The target is small ribosomal subunit protein bS6 from Bacillota.

Target sequence: MNKYEILYIIQNGIDDDQKSSTVEKYSKLVETLNGKVESVDKWGTKKYAYPIDYKNEGYYVLMNFEADDTVPAEIRRQMGNDENVVREMIIRK

Starting nanobody, numbered sequentially along the chain: QLQLVESGGGLVQAGGSMRLSCAASRNIRFMYMGWHRQAPGKQRELVAKINLGGTIYADSVKGRFTISRDNTKNTVYLQMNSLKVEDTAVYYCAAQLIFSEEKYWGQGTQVTVSS

This is the structural model for those sequences.
């Protein structure tokens, strides 16, 4: 079990319920993969330094979790296939 | 939302050393952190910047100042050695979240270097 921290950005064009569902999706994914979510911090809407997909802002979320070393790759894979996730960065602590 | 609080400033003799601290109210792991300074009657200038993998220093402080970060304490430091009178300024902590244009500033801490 290792400690990880992920920052991910949800596209801002979906409503608050869809944003919350996306946050819950990835918290549950960690747990489904036998990890433990330590915290989820919703930073909210922030302006990008430059436009992404003709948009100027997105919804930032920070999640701390513990998991085995195979879990970050699976999170990254699912986020890459998720049209509501714009960017992600995972750091092992 | 993010608050930055500087400390450690004060009066120091030329040639002396001083360490500034900047405490952040939130996680700084995904932030570019930096120190700027503003002397009376002058524009604010970059002193040092630390990103996720590297550091940048103003030419006037290279070899004398060192920026570092402790992500577990959400704190950034500026170690200032071989201080000169011209280093006298208000020093500001700055943060910028990755992928974002949003910048956050502290209130500043006064550094006065006497001859």

Every structure and every effect on binding described here is computed rather than measured.

The first trial makes the mutation F99W in the binder's CDR3, and it is predicted to stabilize the complex greatly. Phe99 rests against the target's Ile9, while tryptophan also reaches Leu7, Tyr60, Arg87, Glu88 and Met89, keeping the backbone hydrogen bond to Ala49. The larger ring probably covers this partly hydrophobic surface more fully. This variant becomes the parent sequence, on which further mutations are made.

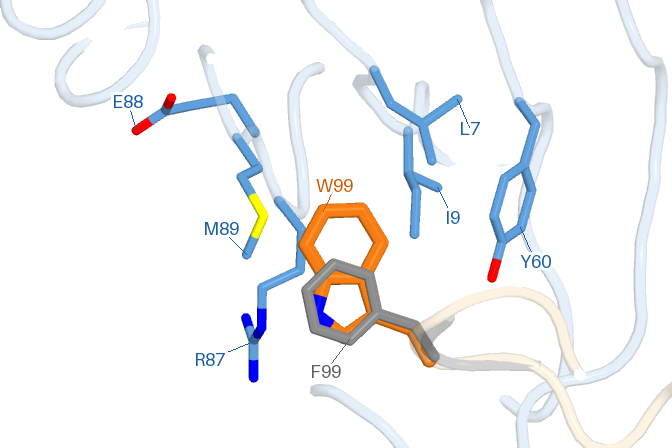
F99W, with the old side chain in gray, the new one in orange, and target residues Leu7, Ile9, Tyr60, Arg87, Glu88 and Met89 in blue. Each close-up shows one of several predicted models, with close polar atoms joined by dashes; the discussion ignores those that don't recur across predictions.

Trial 2 pairs M31F in CDR1 with E101A in CDR3, and predicted affinity is higher. Alanine gives up glutamate's side-chain contact with target Lys47 but preserves their backbone hydrogen bond. Neither residue at position 31 touches the target consistently here, so the contacts don't explain the gain. Both mutations are kept.

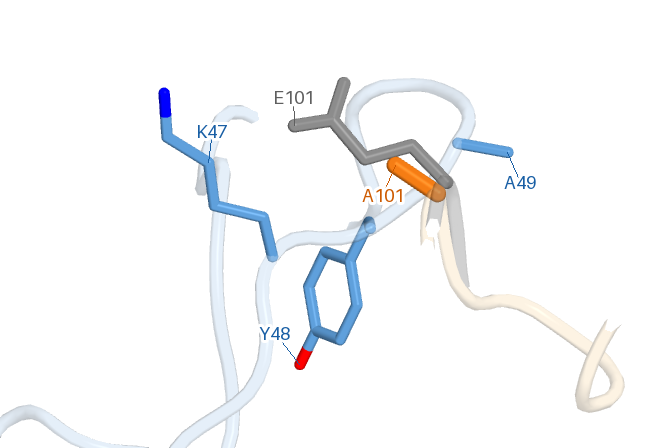
E101A beside target Lys47, Tyr48 and Ala49.

Trial 3, F30A in CDR1, is expected to hurt badly. The binder's Phe30 lies against target Glu5, Ile6, Leu7, Leu62, Met89 and Ile91, whereas alanine only grazes Leu7, Met89 and Ile91. Removing the ring likely leaves a greasy patch on the target's strands uncovered. Phe30 stays.

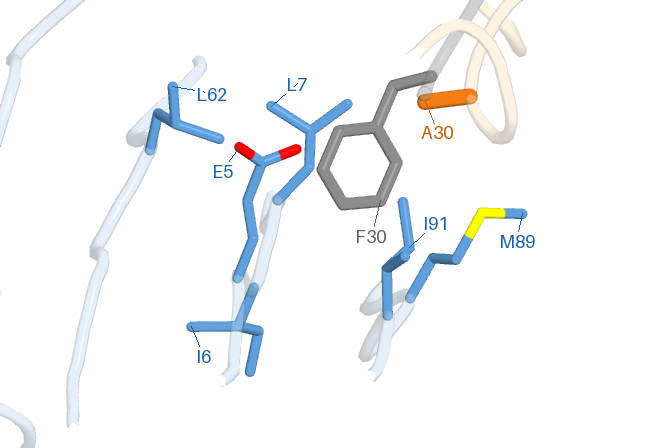
F30A among target Glu5, Ile6, Leu7, Leu62, Met89 and Ile91.

In trial 4, S100Y in CDR3 scores far below the parent sequence and is dropped. Ser100 forms hydrogen bonds with target Tyr60 and the backbone of Lys47. Tyrosine loses these and leans on Lys46 and Lys47, while the binder's Glu102 loses its salt bridge to Lys46. The ring may be too bulky for a loop running this close to the target.

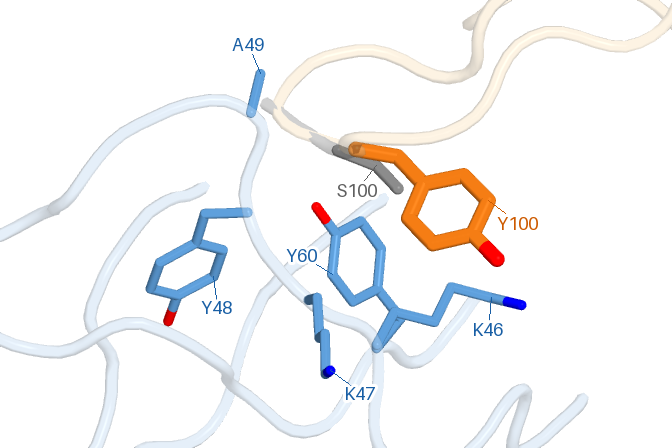
S100Y near target Lys46, Lys47 and Tyr60.

Trial 5 combines Y32T in CDR1 with S100A, a pair expected to help. Alanine gives up serine's hydrogen bond to target Lys47 but, unlike tyrosine, retains the backbone bond to Tyr60. Position 32 has no stable contact before or after, though its neighbor Phe31 now meets target Trp43. Small size may matter more than a hydroxyl at position 100, but either mutation could be responsible. Both carry forward.

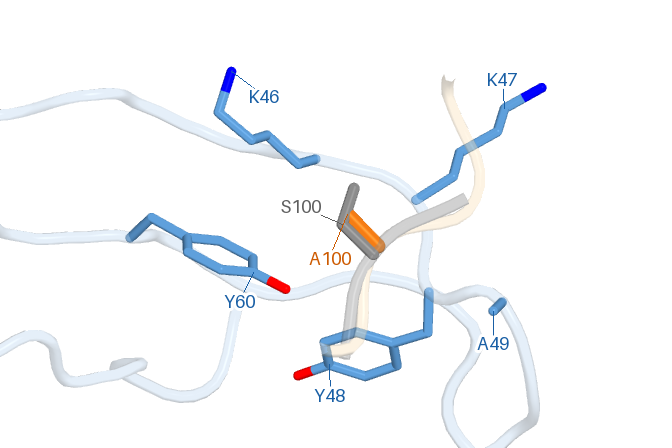
S100A near target Lys46, Lys47 and Tyr60.

Trial 6 changes all three CDRs with R29T, F30V, L52I and W99L, and predicted affinity is lower. Thr29 lacks arginine's salt bridge to target Glu5, Val30 no longer reaches Ile6, and Leu99 exchanges Ile9, Glu88 and Met89 for the target's Ile52. The binder's position 52 touches Ile91 either way. Shrinking several interface side chains plausibly explains the decline, and none of the mutations is kept.

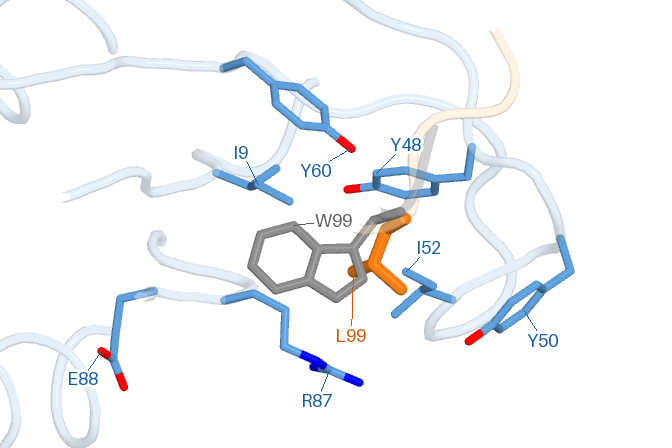
W99L with target Ile9, Ile52, Arg87 and Glu88.

W99E and A101Y, in trial 7, are predicted to destabilize the complex. Glu99 forms a salt bridge with target Arg87 but loses Glu88 and Met89, and Tyr101 settles against Lys47 and Ala49. The binder's Ala100 also loses its hydrogen bond to Tyr60. The new contacts apparently fail to repay these losses, so the parent sequence stands.

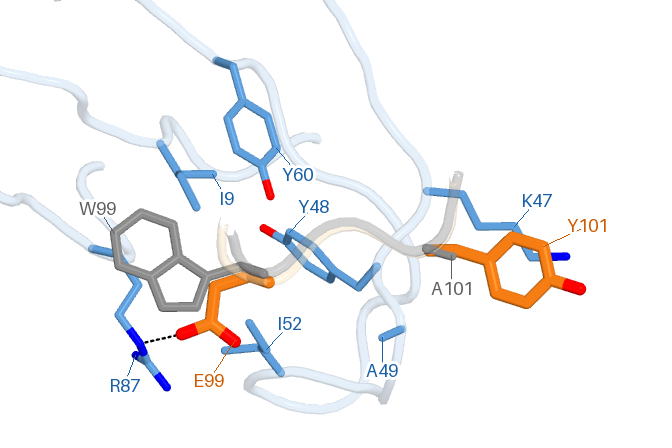
W99E and A101Y with target Ile9, Lys47, Ala49 and Arg87.

Trial 8 introduces L97E and W99F in CDR3 and scores far below the parent sequence. Leu97 nestles among target Leu7, Trp43, Lys46 and Tyr60. Glutamate gains a salt bridge to Lys46 but loses Leu7, and placing a charge between aromatic rings may be costly. Phe99 meanwhile falls short of target Glu88 and Met89. Both mutations are discarded.

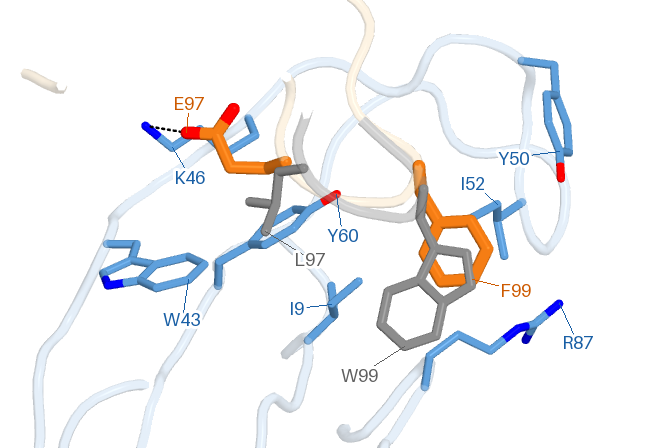
L97E and W99F with target Ile9, Trp43, Lys46, Tyr60 and Arg87.

With R29E, L97V, W99R and A101T in trial 9, predicted affinity is much lower. Glu29 now faces the target's negative Glu5 where a salt bridge had been, and Arg99 trades tryptophan's broad contact for a place near the positive Arg87. Val97 loses target Leu7, while Thr101 adds contact with Ala49. Charge repulsion and lost packing probably both contribute, and the set is dropped.

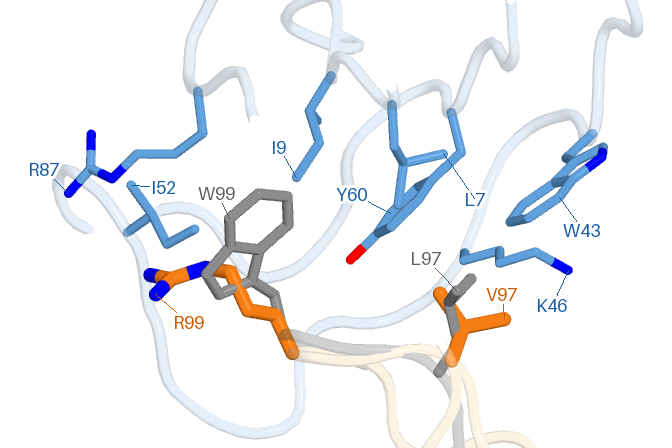
W99R and L97V with target Leu7, Trp43, Tyr60 and Arg87.

Trial 10 restores two starting residues through A100S and A101E, which is expected to hurt. Ser100 bonds to the backbone of target Lys47 instead of to Tyr60, and Glu101 lies along Lys47 and Ala49. The binder's Glu102 even gains a salt bridge to Lys46, so the contacts offer no clear explanation. The alanines remain.

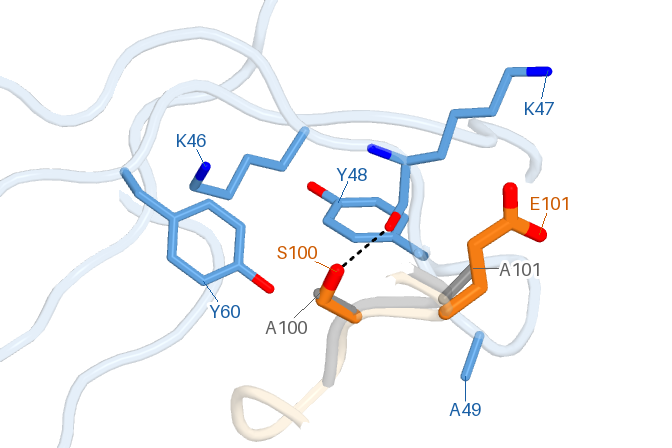
A100S and A101E beside target Lys46, Lys47, Ala49 and Tyr60.

Trial 11 combines I98P, W99F, A100S and A101E, all in CDR3, and is predicted to destabilize the complex. Pro98 preserves isoleucine's contacts and Glu101 gains a salt bridge to target Lys47, but Phe99 loses Ile9, Glu88 and Met89. The changes at 100 and 101 were already unfavorable together, so the roles of the other two are unresolved. None is retained.

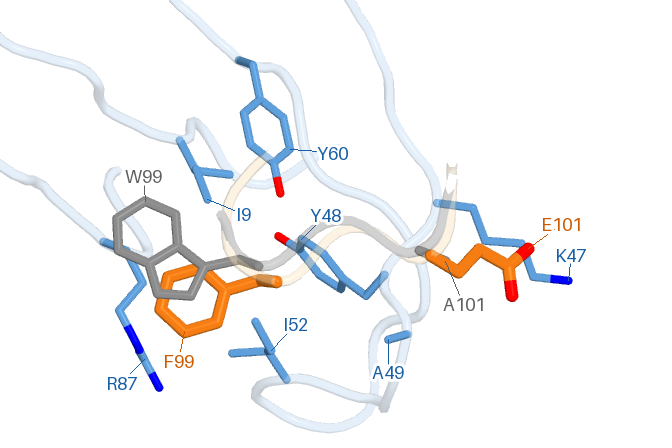
W99F and A101E with target Ile9, Lys47, Ile52 and Arg87.

In trial 12, G53D in CDR2 scores about level with the parent sequence. Neither glycine nor aspartate makes lasting contact with the target, which fits a neutral result. The parent sequence is unchanged.

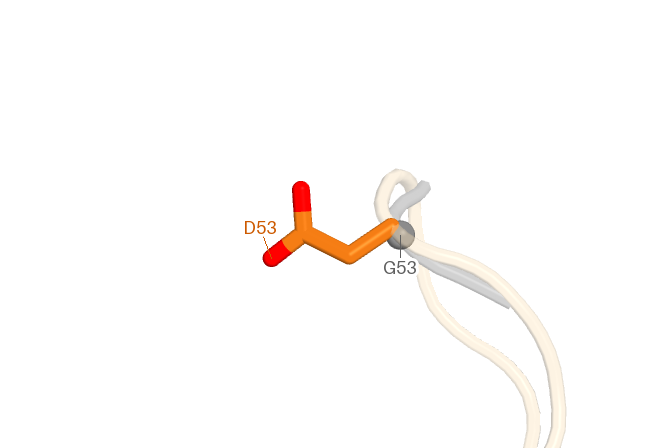
G53D, with no target residue close enough to draw.

Trial 13 tries G53D alongside N27H in CDR1 and I98L and K103T in CDR3, and predicted affinity is higher. His27 stays against target Leu62 but loses asparagine's hydrogen bond to Glu5. Leu98, like isoleucine, touches target Leu7 and Met89 and bonds to Tyr60 through its backbone. Positions 53 and 103 have no persistent contact. Leucine might fit more snugly, but the contacts don't identify a cause. All four join the parent sequence.

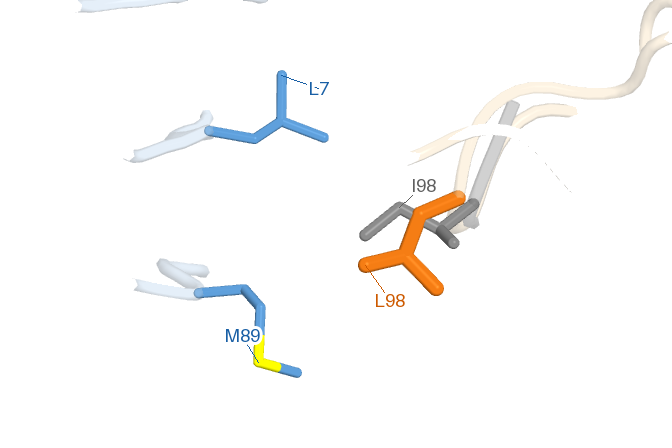
I98L against target Leu7 and Met89.

Trial 14 makes H27N, I56N, W99F and T103L, and scores below the parent sequence. Asn27 recovers its hydrogen bond to target Glu5, and positions 56, in CDR2, and 103 stay out of steady contact. Phe99 picks up target Ile52 but loses Leu7, Ile9 and Glu88. Given the first trial, the smaller ring is the likeliest cause. The mutations are set aside.

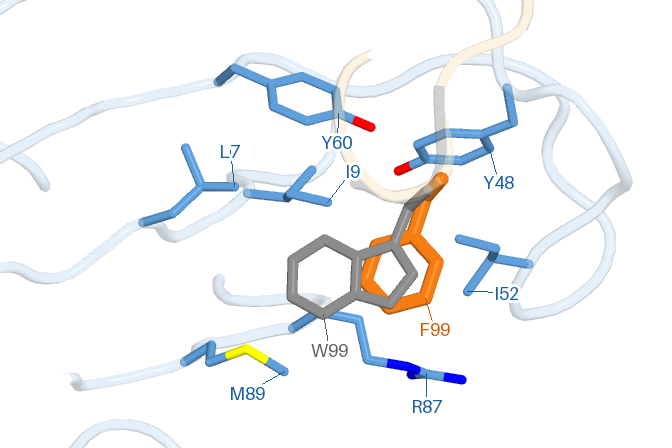
W99F with target Leu7, Ile9, Ile52 and Arg87.

H27N and L98A, in trial 15, are expected to hurt. Asn27 again bonds to target Glu5, this time losing Leu62. Ala98 holds the backbone bond to target Tyr60 but is too short to reach Leu7 and Met89, suggesting that hydrophobic bulk matters here, although the two effects cannot be separated. Neither is kept.

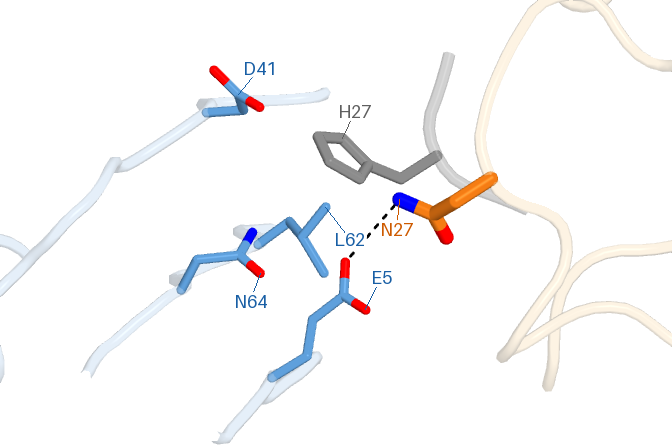
H27N near target Glu5, Asp41, Leu62 and Asn64.

Trial 16, L52I with L97R, is predicted to destabilize the complex severely. The binder's Ile52 gains contact with target Met89 and Ile91, but Arg97 loses Leu7 and Tyr60 and brings a positive charge close to Lys46. The binder's Arg26 and Phe31 also come away from Trp43. As with glutamate, a charge seems poorly suited to position 97, and both mutations are dropped.

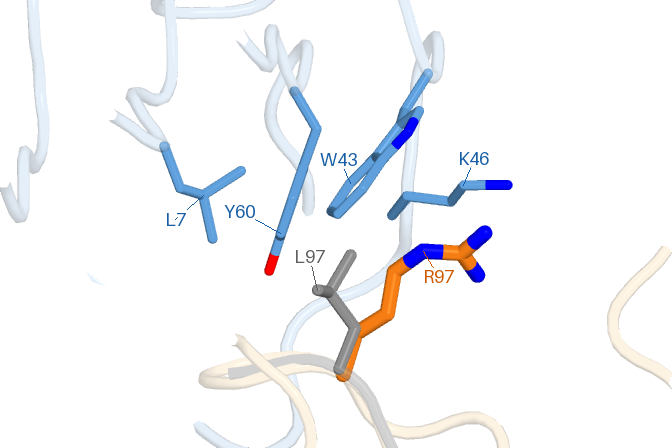
L97R among target Leu7, Trp43, Lys46 and Tyr60.

The best design is the one from trial 13, carrying N27H, M31F, Y32T, G53D, I98L, F99W, S100A, E101A and K103T. Its predicted affinity is far higher than the starting nanobody's, and its interface is modelled with confidence.

Final sequence: QLQLVESGGGLVQAGGSMRLSCAASRHIRFFTMGWHRQAPGKQRELVAKINLDGTIYADSVKGRFTISRDNTKNTVYLQMNSLKVEDTAVYYCAAQLLWAAETYWGQGTQVTVSS

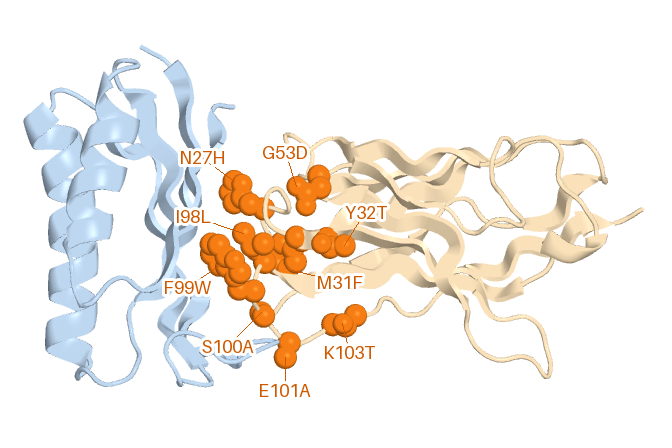
The final complex, with the target in pale blue, the binder in pale orange and the side chains that differ from the start as orange spheres.

The predictions favor a binder that covers the target's strands with hydrophobic side chains from CDR1 and CDR3. The clearest cases, each tested alone, are Phe30 over target Leu7, Leu62, Met89 and Ile91, and Trp99 across Leu7, Ile9, Arg87 and Glu88. Combined mutations also support leucine at binder position 97, a sizeable aliphatic residue at 98, and Arg29 opposite target Glu5. Alanine suits positions 100 and 101, where the binder's backbone supplies the hydrogen bonds to target Tyr60 and Lys47.

The predictions disfavor shrinking either aromatic anchor, putting a bulky ring at 100, charging 97 or 99, and placing like charges near target Glu5, Lys46 or Arg87. In these models, variants that gain a salt bridge while giving up hydrophobic contact come out behind.